Shaping a nanobody against a thioredoxin-like protein

The target is a thioredoxin-like protein: MKYKFLFALLLACTAFVANAQDMANFKLYSPTENAEEGLKKAIAQAKAEKKHVFVQIGGNWCVWCARFNDYATTDTQIDSLVKANYVVYHLNYSKENKNEKILAKYGYPQRFGFPVFLVLDAAGNRLHTQDSGLLEAGKGYDKNKVMTFFTNWAPQALDGEQYKKW

The starting nanobody, numbered sequentially like the target, is: EVQLVESGGGLVQPGGSLRLSCAASGFFDDDDRLSWVRQAPGKGLEWVATIYQSGDFTDYVDSVKGRFTISRDNAKKSLYLQMNSLRAEDTAVYYCAKKRGGGYLATSRGQGTLVTVSS

Predicted starting complex, target first:
């Protein structure tokens, strides 16, 4: 009973501190990166690997961007689905660099708030814009909605061969 | 559902100052993106300012830069707009707004507070 109480107290302390520190060290986005060149490289990799491009638009200031990144990279099913089907690109939007030209090219996705997601095909054409708010559950994300989003926009979902027998 | 209530409007002379407040009742996520928008008589809605969770990421329409300051107090579930050096062109009904999910037009706002700058 004593060591179980101490163990529970220790777990509660670590969980509380971890949430407070995530934003202090969250450095997923680069305000100084040339986004045209970075996205061009991601598209080229997607073409080589027969994947789509998953563009996460946000910034290091963005709590919901940190929550999504943590959720999508620590859940083994979501992480596996993403790695199998997508090249991920993190596109910065911040006070220092709002990337206005490239965002205008892709239909002003910032109008949905942050994070906001684009799916591009291997040729760089925009297939989808996803308002991430529609994937939320409480202070996090809904597993089923997130898995469905990635499944619906993966390359196989848009392969016309499977629809010949529909 | 979240209710938003704006206050602090009134009649002021050009060059004067006002501080607008917006109180939220119900759920208030301190991660929300919060904005002020305004509607001048006979005109459409105009975006004025936005503040993000960090409080130091703010943005303003050019016509108010250097005169208006947006701020938030998450513990009080409140949003503020400090308006200095007011001009006749600032006359409008001011609304606070928060972006809900579900698209460009899915914005919650209150009934507004009237600011009249009389020359």
């Amino acid at each position: 009973m004593k060591y179980k109480f101490l163990f529970a107290l220790l777990l509660a302390c670590t969980a509380f501190v971890a949430n407070a520190q995530d934003m202090a060290n969250f450095k997923l986005y680069s305000p100084t990166e040339n986004a045209e060149e970075g996205l061009k490289k991601a598209i080229a990799q997607a073409k080589a690997e027969k994947k789509h491009v998953f563009v996460q638009i946000g910034g290091n200031w963005c709590v919901w961007c940190a929550r999504f990144n943590d959720y999508a990279t620590t859940d083994t099913q979501i992480d596996s689905l993403v790695k199998a089907n997508y090249v991920v690109y993190h596109l910065n939007y911040s006070k220092e660099n709002k990337n206005e030209k490239i965002l205008a090219k892709y239909g002003y996705p910032q109008r949905f708030g942050f994070p906001v997601f684009l799916v591009l095909d291997a040729a760089g054409n925009r297939l989808h814009t996803q308002d991430s708010g529609l994937l939320e559950a409480g202070k996090g994300y809904d597993k089923n909605k997130v898995m469905t989003f990635f499944t619906n926009w993966a390359p196989q979902a848009l392969d016309g061969e499977q629809y010949k027998k529909w | 559902e979240v209710q938003l209530v704006e206050s602090g409007g009134g009649l002021v002379q050009p060059g004067g100052s006002l501080r607008l407040s917006c109180a939220a009742s119900g759920f208030f996520d301190d991660d929300d993106r919060l904005s002020w928008v305004r509607q001048a008589p006979g005109k459409g809605l105009e975006w004025v300012a936005t503040i993000y969770q960090s409080g130091d990421f703010t943005d303003y329409v050019d016509s108010v830069k250097g005169r208006f300051t947006i701020s938030r107090d998450n513990a009080k579930k409140s949003l503020y707009l400090q308006m200095n050096s007011l001009r006749a062109e600032d006359t409008a009904v001011y609304y606070c707004a928060k972006k809900r999910g579900g698209g460009y037009l899915a914005t919650s706002r209150g009934q507004g507070t009237l600011v009249t700058v009389s020359s």

Every structure and binding outcome here comes from a computed prediction, and none from a measurement.

The first design makes the change D29Q in the binder's CDR1, where D29 forms a salt bridge with target K139. Relative to the starting template, D29Q weakens the predicted association with the target. The variant cannot be placed reliably, so the lost charge pair is only a possible cause. The template keeps D29.

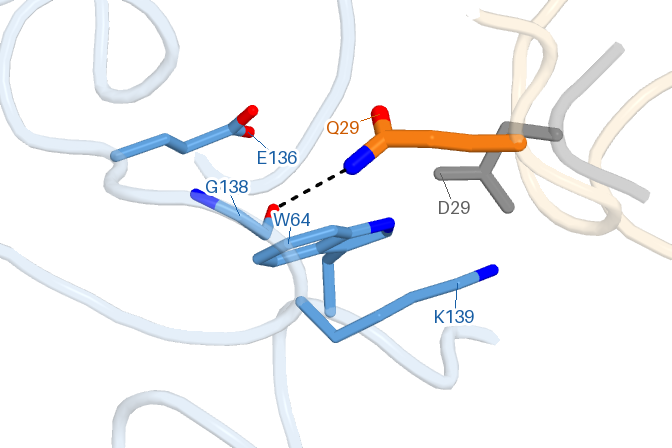
D29Q is shown with the old side chain in gray, the new one in orange, and target W64, E136, G138 and K139 in blue. Only one of the repeated predictions is pictured each time, with dashes for its possible hydrogen bonds; a bond that most other predictions lack is treated as absent in the text.

Q53E changes a CDR2 glutamine that rests against target V63. Predicted binding with Q53E improves, and this design becomes the template. The glutamate keeps the V63 contact and adds a hydrogen bond to that residue's backbone, plausibly because a carboxylate is a strong acceptor. Elsewhere, binder R33 gains contact with target W61 and a hydrogen bond to the F114 backbone, while binder D31 settles against target R67.

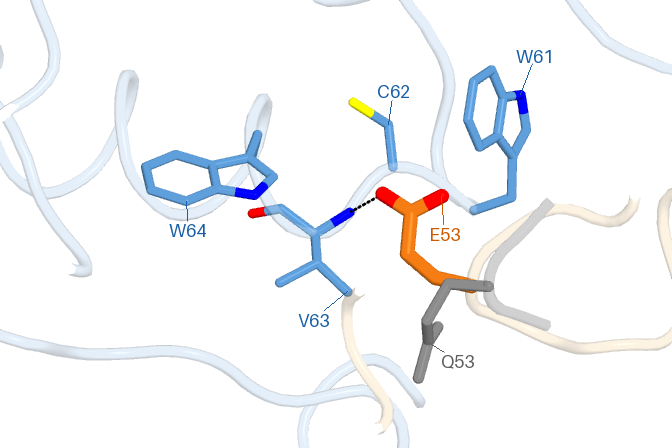
Q53E is shown beside target W61, C62, V63 and W64.

Next comes F27Y+D31N+D56G. Binder F27 grazes target K139, while D31 touches target V63 and R67 and forms salt bridges with R67 and K139. Binder D56 holds target K95 through a salt bridge and a backbone hydrogen bond. Against the template, this variant loses heavily on predicted affinity and is dropped. No dependable pose emerges. Removing two acids that face basic residues may be costly, but the three changes cannot be judged separately.

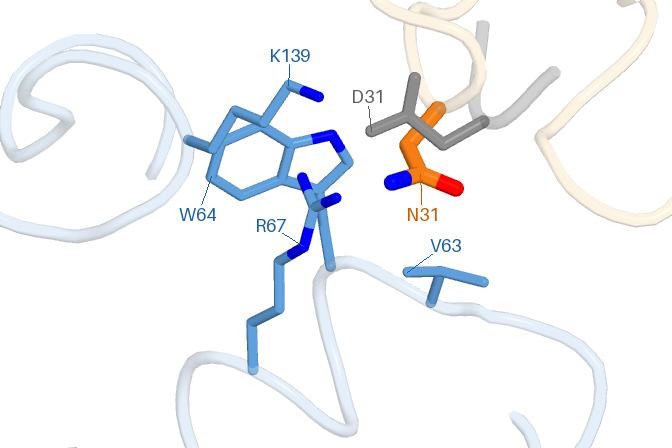
D31N is shown with target V63, W64, R67 and K139.

R100E reverses the charge of a CDR3 residue lying against target W64. In this variant, modelled recognition of the target is about equal to that of the template, which keeps R100. The glutamate finds no lasting partner. Binder K99 gains contacts with target F112, while binder D31 loses its packing against R67 and D56 its salt bridge to K95, so gains and losses may cancel.

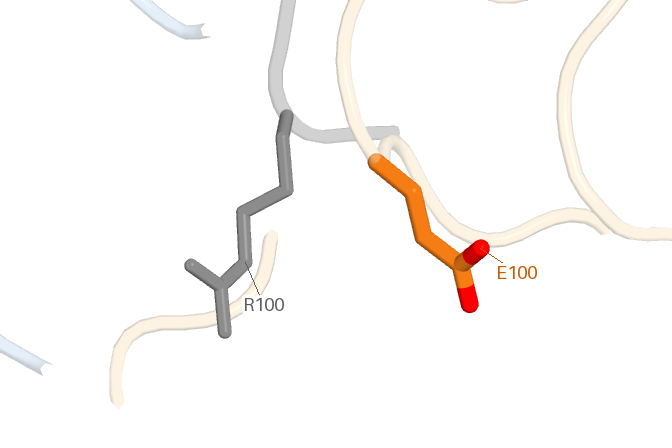
R100E is shown with the old binder laid onto the new pose and no target residue close enough to draw.

F57L changes a CDR2 phenylalanine that sits against target W61, Y93, S94 and K95. The change strengthens the predicted association and is carried forward. Leucine touches the same residues, while binder T58 gains a backbone hydrogen bond to target K98 and binder D59 a hydrogen bond to target Y93. A smaller hydrophobic side chain probably covers this patch while letting its neighbours move closer.

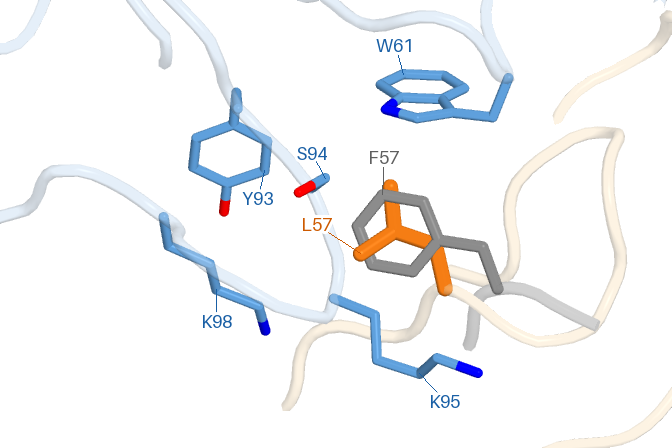
F57L is shown with target W61, Y93, S94, K95 and K98.

E53Q+L57F+R100K+T107G alters both CDR2 and CDR3. In the template, E53 engages target W61 and V63, L57 covers the patch around target Y93, R100 touches target W64, and T107 has no stable contact. Computed binding worsens, so the template stands. The pose shifts, Q53 lacks the bond to the V63 backbone, K100 leaves W64, and binder R33 loses its hold on target F114. Undoing two earlier gains is a likely cause, though the CDR3 changes may contribute.

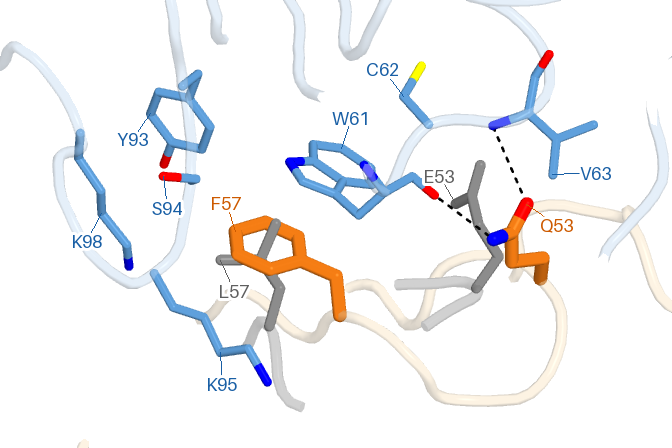
L57F and E53Q are shown with target residues including W61, V63, Y93 and K95.

Y104M replaces a CDR3 tyrosine that has no consistent contact with the target. Against the template, the variant roughly ties on predicted affinity and is not adopted. Methionine lies against target R111 and F112 and makes a backbone-to-backbone hydrogen bond with F112, and the backbone of binder G102 bonds to target E136. Extra contacts in a model do not guarantee a better outcome.

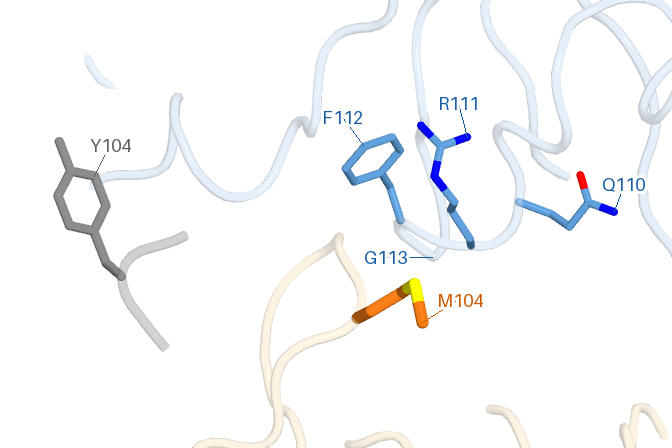
Y104M is shown near target Q110, R111, F112 and G113, with the old binder laid onto the new pose.

In F28T+D29F+Y104M+T107E, the only replaced residue with a stable contact is D29, through its salt bridge to target K139. Predicted recognition improves over the template, and all four changes are carried forward. The binder shifts, M104 rests on target F112 and G113, and the backbone of binder G102 bonds to target E136 and the F114 backbone. T28 only brushes K139, while F29 and E107 have no regular partner. The D29 salt bridge is evidently dispensable in this setting. Since Y104M alone ties, the gain seems to need at least one of the other changes.

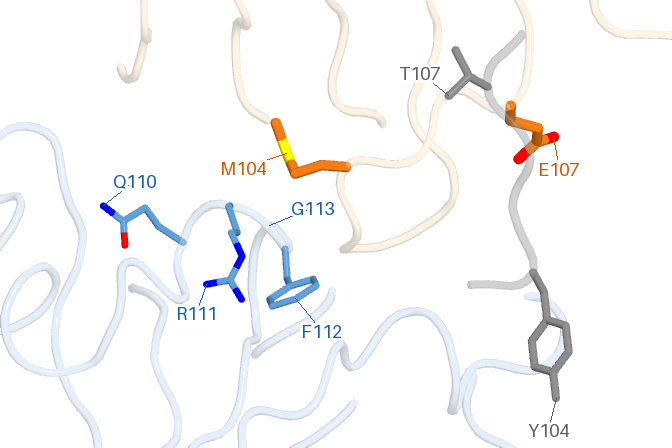
Y104M and T107E are shown with target Q110, R111, F112 and G113, with the old binder laid onto the new pose.

L34F changes a CDR1 leucine that makes no lasting contact with the target. Predicted binding with L34F improves, and F34 joins the template. The phenylalanine makes no such contact either, so the contacts do not explain the gain. A larger side chain might help brace the binding loops from within.

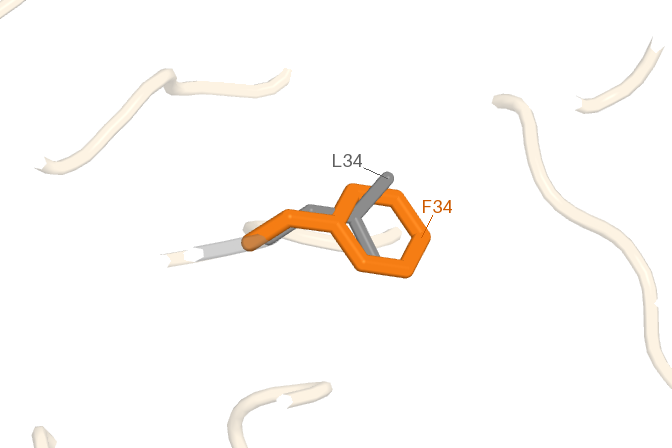
L34F is shown with no target residue close enough to draw.

S54H+D56F+L57S rewrites part of CDR2. Binder S54 skims target W61, D56 leans on target K95, and L57 covers target W61, Y93, S94 and K95. This variant loses by a wide margin on computed affinity, and the template is unchanged. No trustworthy pose is found. Serine may leave the hydrophobic patch uncovered, or the two bulkier residues may crowd the loop.

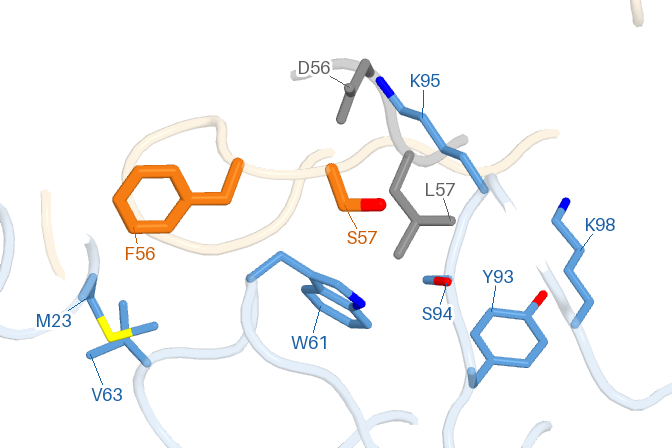
L57S and D56F are shown with target residues including W61, Y93, S94 and K95.

In D56E+K99L+L105N, binder D56 starts against target K95, while K99 and L105 in CDR3 have no stable partner. Modelled recognition is better than in the template, and this design takes its place. E56 only grazes K95, and neither L99 nor N105 engages the target consistently. The contacts offer no explanation, and no single change can take the credit.

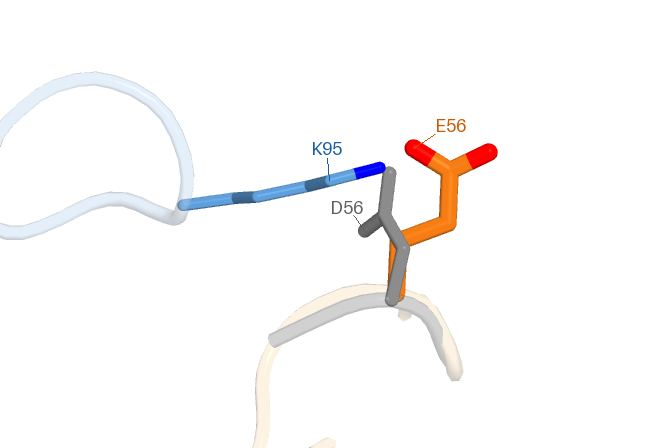
D56E is shown beside target K95.

G101K puts a long, charged side chain on a CDR3 glycine that lightly touches target W64 and E136. Relative to the template, it greatly weakens the predicted association and is discarded. Lysine lies against W64, but binder G102 loses its hydrogen bond to E136 and binder M104 loses target F112. The loop probably needs the small size or backbone freedom of glycine here.

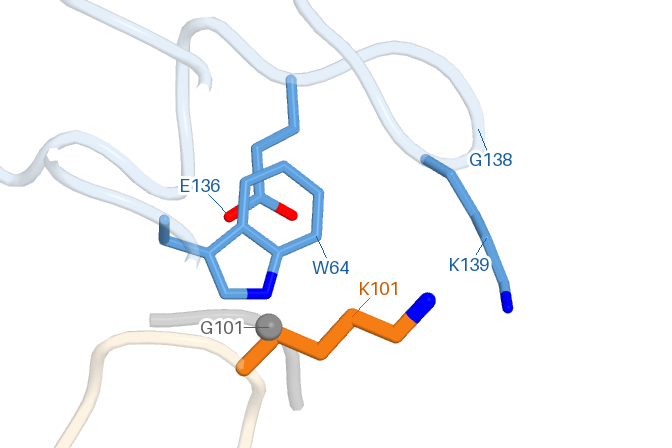
G101K is shown with target W64, E136, G138 and K139.

G101S gives the same glycine, beside target W64 and E136, a small polar side chain. Predicted binding worsens, though less than with lysine, and G101 stays. Serine touches W64 and hydrogen bonds to E136, so lost contacts do not account for the result. Even a small side chain may strain a loop shape that suits glycine.

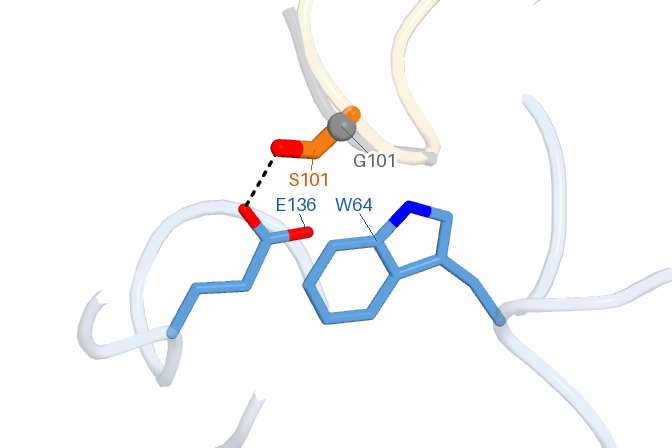
G101S is shown with target W64 and E136.

D31I replaces the CDR1 aspartate that forms a salt bridge with target R67. The variant about ties on expected affinity, and the template retains D31. Isoleucine gives up the salt bridge and lies against target N19, A20 and V63. Nonpolar contact appears to make up for the charge pair.

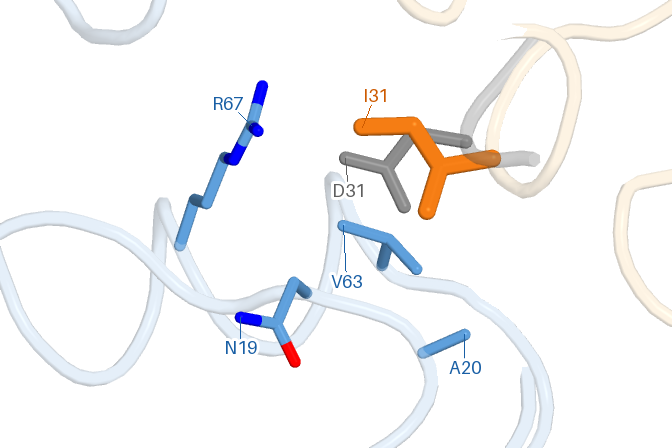
D31I is shown with target N19, A20, V63 and R67.

L57N puts a polar residue of similar size in place of the leucine covering target W61, Y93, S94 and K95. Predicted recognition is poorer than in the template, so L57 remains. Asparagine touches W61 and bonds to the K95 backbone but gives up the rest of the patch, and binder R33 and E53 both lose their packing against W61. Hydrophobic character at position 57 seems to support the neighbouring contacts too.

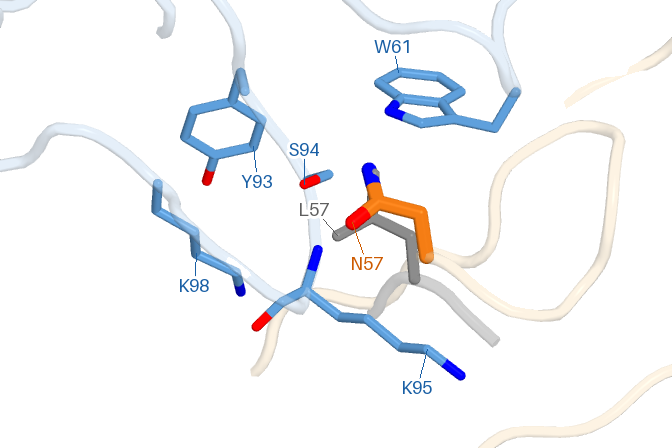
L57N is shown with target W61, Y93, S94, K95 and K98.

T28W+R33W+G101H+G102M changes CDR1 and CDR3 together. Binder T28 has no stable contact, while R33 lies on target W61 and F114 and bonds to the F114 backbone. Binder G101 brushes target W64 and E136, and G102 bonds through its backbone to F114 and E136. These changes sharply weaken the predicted association and are not kept. In a shifted pose, W28 reaches target K139, W33 retains only packing with F114, H101 touches target F112, and M102 bonds to the target R111 backbone. Binder M104 loses F112 and G113. The result fits the earlier preference for glycine at 101, though any of the four changes may contribute.

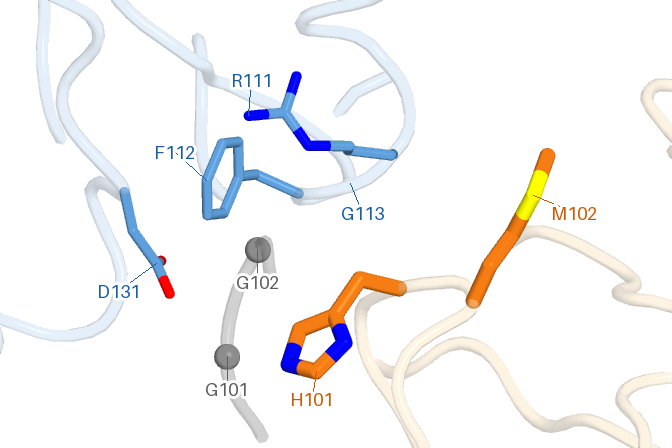
G102M and G101H are shown with target R111, F112, G113 and D131, with the old binder laid onto the new pose.

The best design carries F28T+D29F+L34F+Q53E+D56E+F57L+K99L+Y104M+L105N+T107E. It is predicted to bind far better than the start, through a confidently modelled interface.

Its sequence is: EVQLVESGGGLVQPGGSLRLSCAASGFTFDDDRFSWVRQAPGKGLEWVATIYESGELTDYVDSVKGRFTISRDNAKKSLYLQMNSLRAEDTAVYYCAKLRGGGMNAESRGQGTLVTVSS

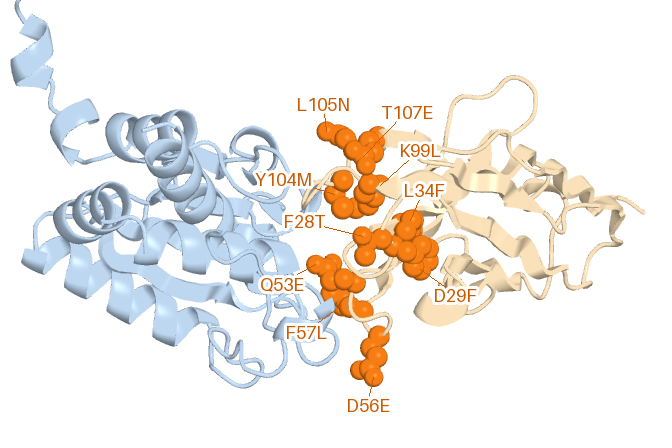
The whole final complex is shown with the target in pale blue, the binder in pale orange, and side chains that differ from the start as orange spheres.

The predictions favor a binder that surrounds target W61 and F114, with R33 and Y52 touching both. In CDR2, they favor glutamate at 53 to bond with the target V63 backbone, and a compact hydrophobic residue at 57, where leucine outdoes phenylalanine and asparagine. Binder T58 and D59 add polar links to target K98, and D59 also reaches target Y93. In CDR3, they favor glycine at 101, next to a G102 backbone that bonds to target F114 and E136. Binder M104 covers target F112 and G113, though it brings no predicted gain alone. Position 31 accepts aspartate or isoleucine, and phenylalanine at 34 helps without a direct contact. The changes to avoid are a polar residue at 57, a side chain at 101, and combinations that disturb the contacts of R33 and G102.